Side-chain swaps in a minibinder against a DUF3850 domain-containing protein

The target was a DUF3850 domain-containing protein from Gammaproteobacteria: MVKQLNNRETTHKLKILPKHFRDVVSGNKKFEVRYNDRDYHVNDILILQEWNDEKSLFTGNFIRVCVTHILDDEKYLQKGYVILSIARVLNLTRDKATVAKENERDQ

The starting design was a 70-residue minibinder: SNADYASFFDKNGNYTSAFFAALDKAQAISPEAAKAFLDFLDKQKGNKDPKAFKKALKKFYDDEKKKQQQ

Modelled complex:
């Protein structure tokens, strides 16, 4: 048995149309339906980048979300498609100094 | 608290905990209020006056709560 090196991407940059972007950012839409061309796994990060399809450019707005569950059952979905449950990431950009201050405060 | 528009984004453009707290307050009013909050923020882009922002934000929540009393 050989330890398998993980070369898999764990953060995925994805285009999202403005309507769906606002549904996700508002917290009203808590899932994404995607063709699984990225080998998605639970705990992967999605960077949903708002894309203006008419102008073919990114708006500059984005949100980072975490994949918390994956439904990939062909009984419910067309082959190759998955539903990704997503949750906002509140602490992704926290650095060690910030965490240390919070721990000191708790003591 | 003296939240202003800039406090809702970190230096890399990520939404902050302050942003999500304000959004969660809007969502507690209604899903429609949560979407309206995003429109409200777009109109506040460039507002560097914390007192004006705080006043506008309070008015936003008051207006959204009033809509739920229909």
């Amino acid at each position: 048995m050989v330890k398998q090196l993980n070369n898999r991407e764990t953060t995925h940059k994805l285009k999202i149309l403005p309507k769906h972007f606002r549904d996700v950012v508002s917290g009203n839409k808590k899932f994404e339906v995607r063709y699984n061309d990225r080998d998605y796994h639970v705990n992967d990060i999605l960077i949903l980048q708002e894309w203006n399809d008419e102008k073919s450019l990114f708006t500059g707005n984005f949100i980072r979300v975490c994949v918390t569950h994956i439904l990939d059952d062909e009984k419910y979905l067309q082959k190759g498609y998955v539903i990704l449950s997503i949750a906002r990431v509140l602490n992704l950009t926290r650095d060690k100094a910030t965490v240390a201050k919070e721990n000191e405060r708790d003591q | 608290s003296n939240a202003d528009y800039a406090s809702f984004f970190d230096k890399n453009g990520n939404y902050t905990s302050a942003f999500f707290a304000a959004l969660d307050k809007a969502q507690a009013i209604s899903p429609e209020a949560a979407k309206a909050f995003l429109d409200f923020l777009d109109k506040q882009k460039g507002n560097k006056d914390p007192k004006a922002f705080k006043k506008a934000l309070k008015k936003f929540y008051d207006d959204e709560k009033k809509k739920q009393q229909q």

The site comprised a helical stretch of the target (F21 to S26), strand residues including F62, I63 and R88, and nearby loops. The binder met it with two helices and the loop preceding the first. All structures were computed models, and all binding outcomes were predictions drawn from them, not measurements. Each variant was built on the best design so far and compared with it. Swaps always refer to binder residues.

S17A+L23V+Q27S, all in the first helix, was predicted to be helpful. Binder S17 had made no steady contact, whereas alanine packed against target L90, a suitable partner for a nonpolar methyl group. Binder V23 touched target S26 as the leucine had, and S27 gave up the glutamine's hydrogen bond to target N28. The new nonpolar contact may have contributed, but no swap was isolated. All three were carried forward.

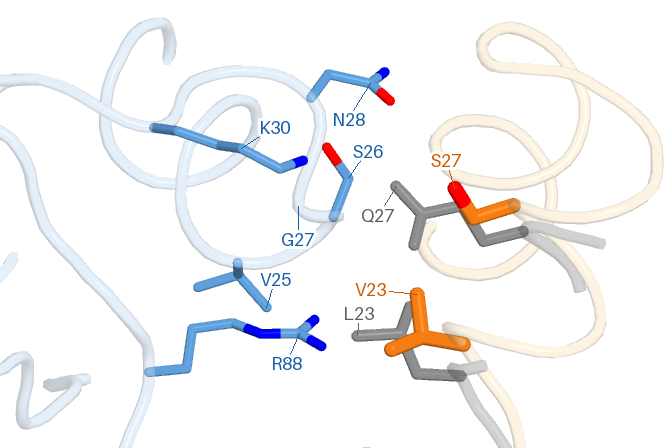
L23V and Q27S near target V25, S26, N28 and R88, with old side chains in gray, new ones in orange and target residues in blue. In every panel, a dashed line is a polar contact in that particular model; a bond that most other predictions lack is treated as absent in the text.

F20Y+P31E was expected to hurt greatly. Binder F20, in the first helix, had packed against target I63, R88 and L90; tyrosine, with its added hydroxyl, lost L90. In the second helix, binder P31 had formed a backbone hydrogen bond to target N28, while glutamate brought a negative charge close to target D23, probably a repulsive pairing. The binder shifted, and its A17 and V23 also lost their contacts.

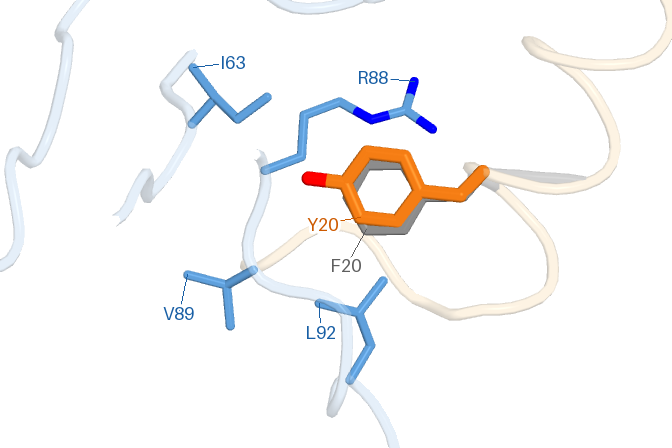
F20Y near target I63, R88 and V89, with the old binder laid onto the new pose.

For N14T+A34K, the prediction was severe harm. Binder loop residue N14 had rested on target F62, and A34, in the second helix, had grazed target S26 and N28. The variant could not be placed on the target with confidence, so its contacts were unknown. A long lysine may not have fitted where alanine sat.

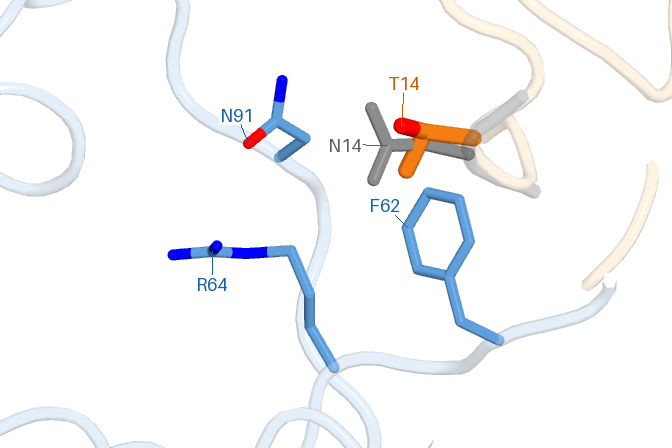
N14T near target F62, R64 and N91, overlaid on the earlier pose.

F20A+L38Q was predicted to be very harmful and gave no reliable binding arrangement. Alanine removed the ring that had covered target I63, R88 and L90. Glutamine put a polar amide in the second helix where leucine had packed against target R22, V25 and S26. Either swap could have cost nonpolar packing.

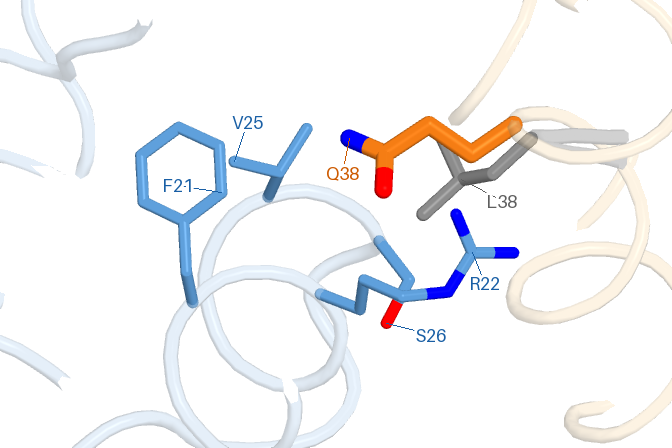
L38Q near target F21, R22, V25 and S26, overlaid on the earlier pose.

Y15H+K35R was expected to hurt. Binder Y15, in the loop, had packed against target F21, V25 and I63, but the smaller, more polar histidine no longer reached F21. In the second helix, binder R35 kept the lysine's salt bridge to target D23 while coming close to the like-charged target R22. Reduced packing and repulsion were both plausible causes.

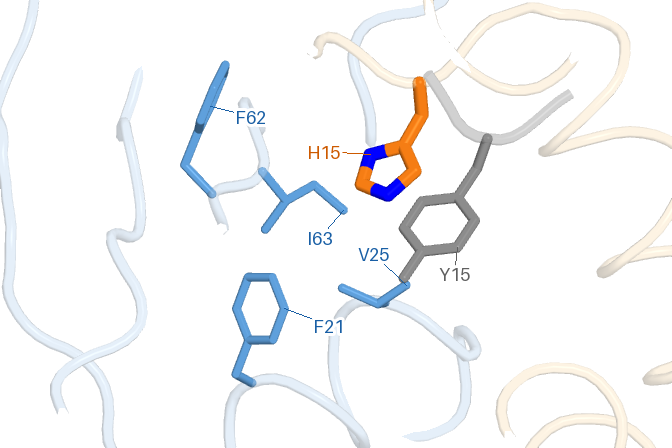
Y15H near target F21, V25, F62 and I63.

With N12M+L38V, binding was predicted to be helped. Methionine in the binder loop only brushed target F62, as asparagine had, and valine kept the leucine's packing against target R22, V25 and S26. Elsewhere, binder D42 gained a hydrogen bond to target N61, and binder A17 lost touch with target L90. The shorter valine may have let the second helix settle differently, though the contacts gave no clear explanation. Both swaps were kept.

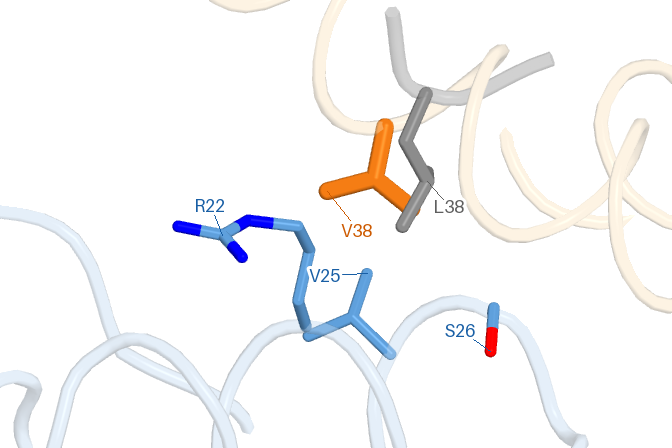
L38V near target R22, V25 and S26.

M12K+Y15I+V23T was predicted to do substantial harm. Binder K12 made only glancing contacts. Binder I15 left the tyrosine's nonpolar patch for target R88 and L90, forming backbone hydrogen bonds with target V89 and N91, and binder T23 added a hydrogen bond to target R88. In this shifted pose, binder F20 lost target I63 and binder D42 lost target N61. The new hydrogen bonds apparently did not make up for the lost contacts.

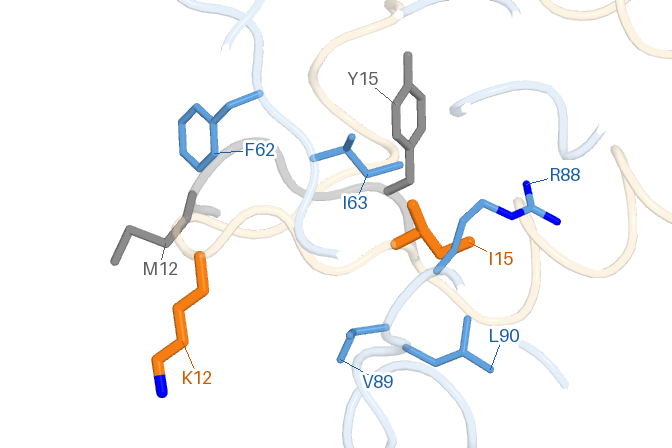
Y15I and M12K near target F62, I63, R88 and L90, with the old binder laid onto the new pose.

A17S+V38A+D42E was expected to hurt badly. Neither residue at binder position 17 made a steady contact. In the second helix, alanine barely reached target R22, where valine had packed against R22, V25 and S26, and the longer glutamate lost the aspartate's hydrogen bond to target N61. This suggested that side-chain length mattered at one or both positions.

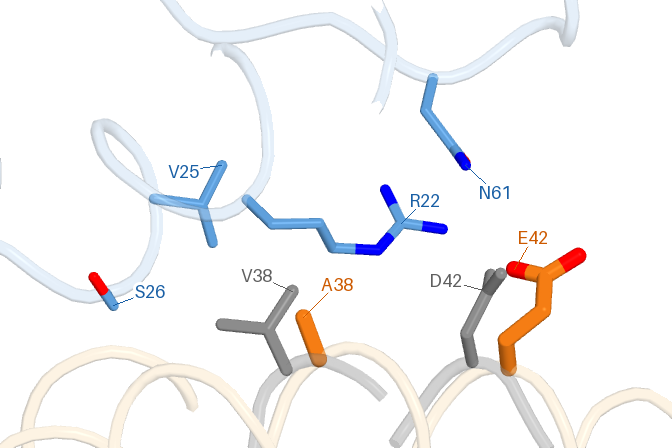
V38A and D42E near target R22, V25, S26 and N61.

The loop swaps D10K+M12L were predicted to be very harmful, and no dependable pose emerged. Binder D10 had had no steady partner and M12 had only skimmed target F62, so the old contacts did not explain the result. The charge reversal may have disturbed the loop itself.

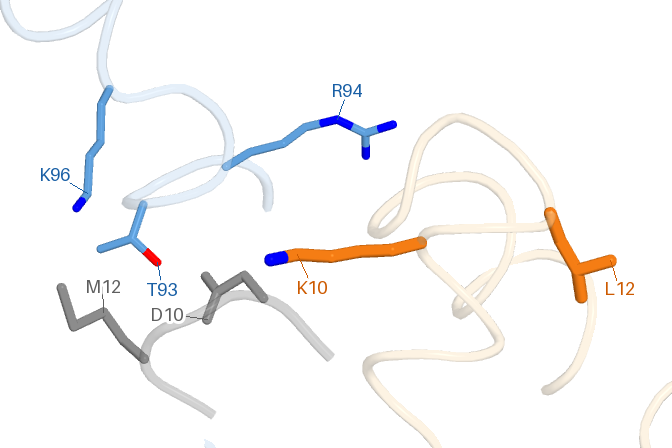
M12L and D10K near target T93, R94 and K96, overlaid on the earlier pose.

Y15P+A34N was expected to hurt considerably and left the binder's placement uncertain. Proline removed the aromatic side chain that had lain on target F21, V25 and I63, and it also restricts the backbone. Asparagine added bulk beside target S26 and N28, where binder A34 had made light contact.

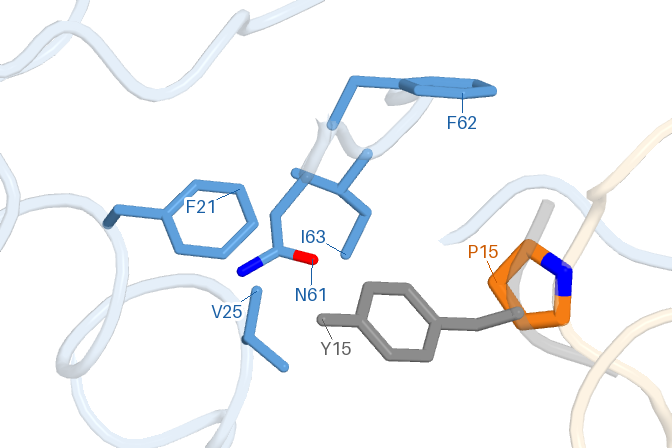
Y15P near target F21, V25 and I63, overlaid on the earlier pose.

For M12L+Y15K, great harm was predicted, with no trustworthy model of the complex. A charged lysine seemed a poor substitute for tyrosine against nonpolar target F21, V25 and I63. However, M12L had now appeared in two strongly disfavored variants, so it could not be cleared despite the methionine's marginal contact.

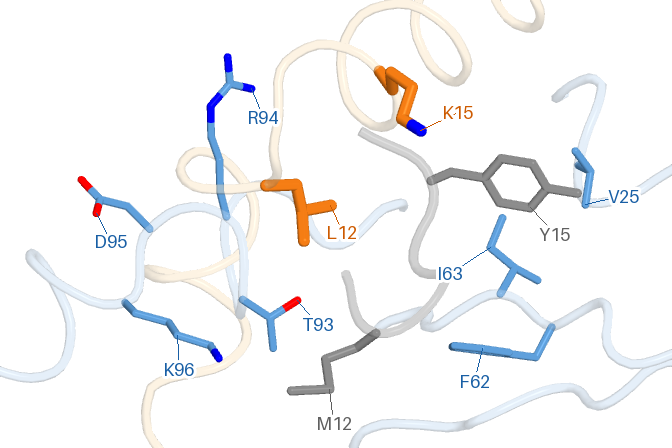
Y15K and M12L near target V25, F62, I63 and R94, overlaid on the earlier pose.

D10S+N14D+D42P was predicted to be highly harmful and yielded no convincing pose. Binder D10 had no steady contact to lose, but N14D placed a charge at a position that had packed against target F62. D42P removed the side chain hydrogen-bonded to target N61 and put proline, a frequent helix breaker, into the second helix.

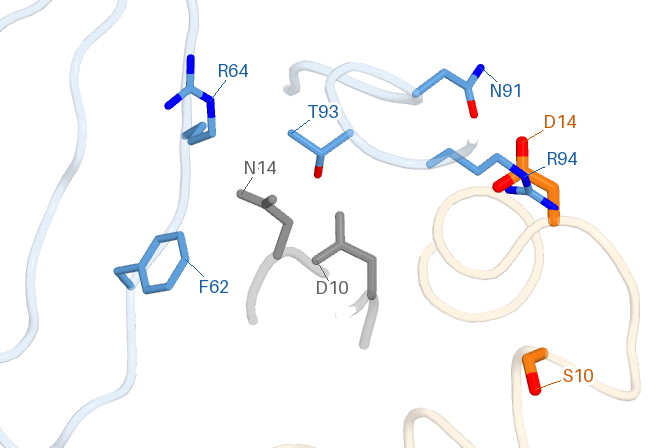
N14D and D10S near target F62, R64, N91 and R94, overlaid on the earlier pose.

F20Q+D24W, both in the first helix, was expected to hurt sharply, and the binder's position was unresolved. Binder F20 had packed against target I63 and R88, while D24 had formed a salt bridge with that same arginine. The swaps removed the ring and the negative charge together, probably leaving R88 without a suitable partner.

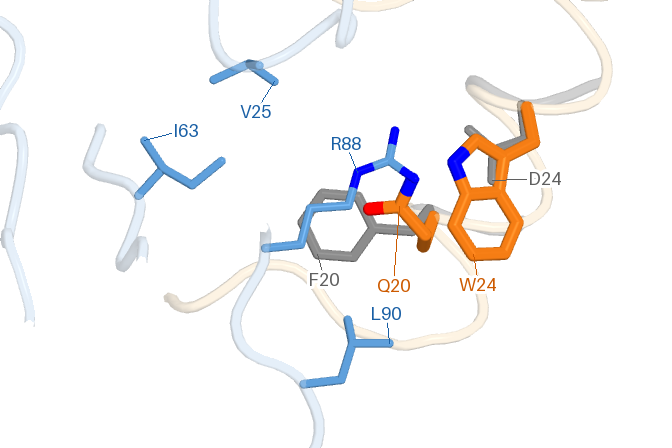
F20Q and D24W near target I63, R88 and L90, overlaid on the earlier pose.

D24W+P31Y+K35T was predicted to be very harmful, with no credible placement on the target. The replaced binder residues had all made polar contacts: D24 with target R88, the P31 backbone with target N28, and K35 with target D23. Neither tryptophan nor threonine can form a salt bridge, which may have accounted for the loss.

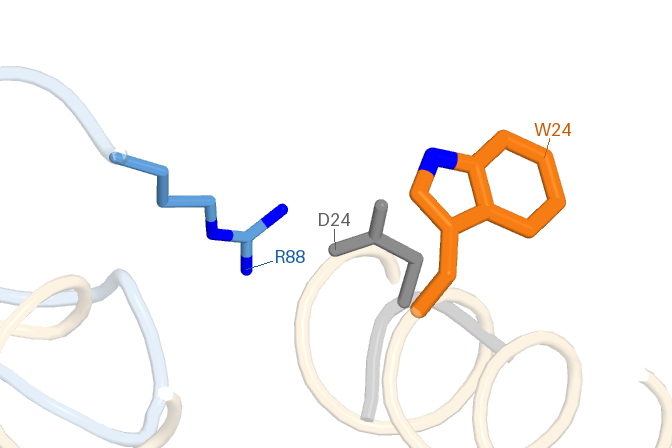
D24W near target R88, overlaid on the earlier pose.

P31R+A34G, in the second helix, was expected to help. Arginine packed against target N28 in place of the proline's backbone hydrogen bond, and glycine only grazed target S26. Binder S27 gained a hydrogen bond to the backbone of target S26, V38 reached target F21, and D42 formed a salt bridge with target R22. In exchange, binder V23 and V38 lost target S26, and K35 lost its salt bridge to target D23. Removing the alanine methyl may have let the helix reseat, although neither swap was tested alone. This variant became the best design so far.

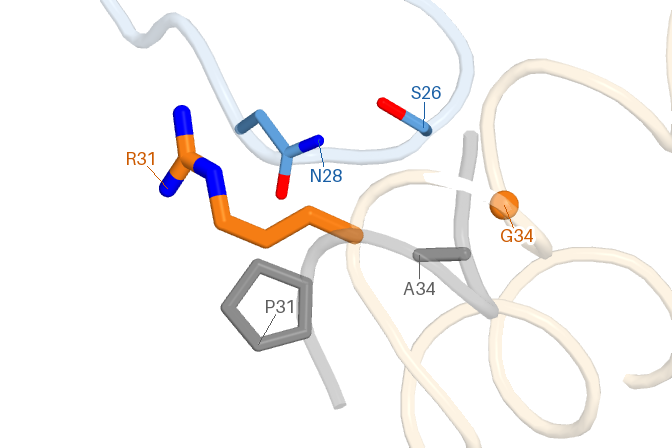
P31R and A34G near target S26 and N28.

For A17P+S27E, the expected effect was strongly harmful. Binder A17 had regained its packing against target L90, but proline barely met L90 and N91. Glutamate exchanged the serine's hydrogen bond to the backbone of target S26 for one to target N28. The starting glutamine had also bonded to N28, so that bond alone did not appear to mark a better design.

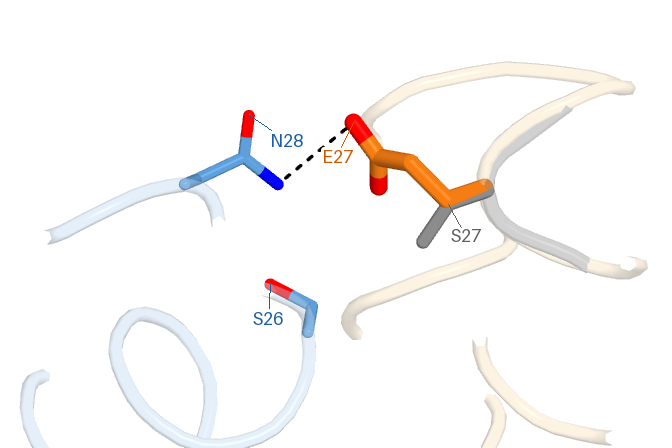
S27E near target S26 and N28, with the old binder laid onto the new pose.

Y15F+S27Y+K45R was predicted to hurt greatly and produced no well-defined pose. Phenylalanine kept the ring that had packed against target F21, V25 and I63 but lacked the hydroxyl. S27Y put a large ring where serine had bonded to target S26, and binder K45, in a loop, had only brushed target T59. Crowding at position 27 was plausible, but a role for the Y15 hydroxyl remained open.

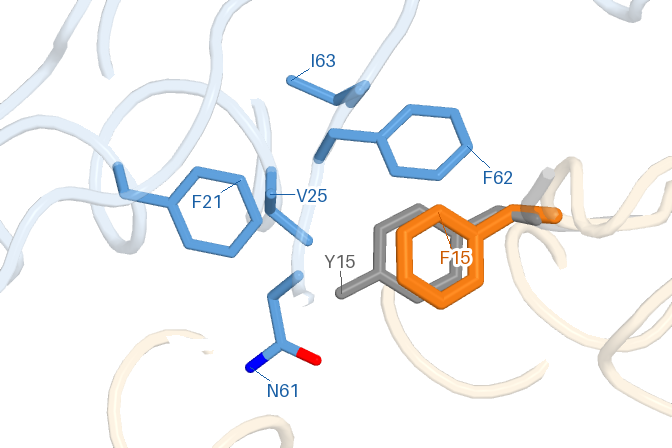
Y15F near target F21, V25 and I63, overlaid on the earlier pose.

F19L+D24E, in the first helix, was predicted to be very harmful. Binder F19 had packed against target V25, whereas leucine made no steady contact. Glutamate preserved the salt bridge to target R88. Binder V23 gained packing against target V25 and S26, but D42 lost its salt bridge to target R22. Keeping the charge at position 24 was therefore not sufficient, perhaps because the ring at 19 was missing.

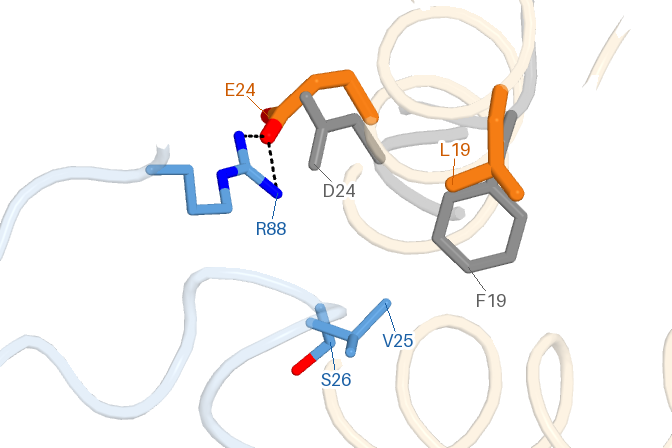
D24E and F19L near target V25, S26 and R88.

F20V+D24L was expected to hurt severely, and the modeled placement was unreliable. Valine was probably too small to span target I63, R88 and L90 as phenylalanine had, and leucine could not replace the aspartate's salt bridge to target R88.

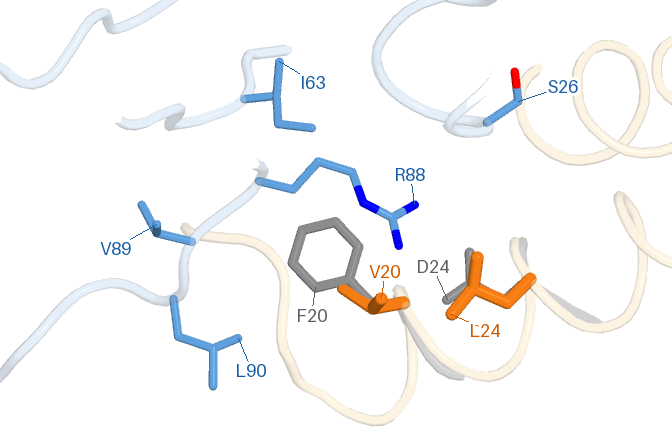
F20V and D24L near target I63, R88 and L90, overlaid on the earlier pose.

The best design overall carried N12M+S17A+L23V+Q27S+P31R+A34G+L38V. It was predicted to bind far better than the starting design, with a confidently modeled interface.

Its sequence was: SNADYASFFDKMGNYTAAFFAAVDKASAISREAGKAFVDFLDKQKGNKDPKAFKKALKKFYDDEKKKQQQ

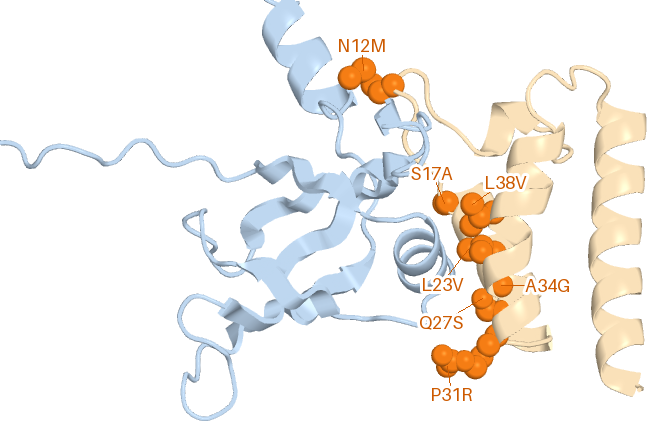
The final complex, with the target in pale blue, the binder in pale orange and side chains that differ from the start as orange spheres.

Because swaps were always combined, the preferences at individual positions remained inferences. The predictions favored aromatic binder residues over the target's nonpolar surface: Y15 on F21, V25 and I63, F19 on V25, and F20 on I63, R88 and L90. They also favored a medium-sized nonpolar residue at binder position 38, with valine covering target F21, R22 and V25, and retention of binder N14 against target F62.

Around this core, the predictions favored aspartates facing the target's arginines. Binder D24 paired with target R88, and binder D39 and D42 with target R22; D42 also bonded to target N61, despite lying near the like-charged target E50. At the edges, the favored design had small residues at binder positions 17, 27 and 34, and an arginine at 31 against target N28.

The predictions argued against replacing the three aromatics, even conservatively, making position 38 polar or very small, and altering the aspartates at 24 and 42. They also disfavored variants with added bulk at 27 or 34, a negative charge near target D23, or new prolines at 15, 17 or 42.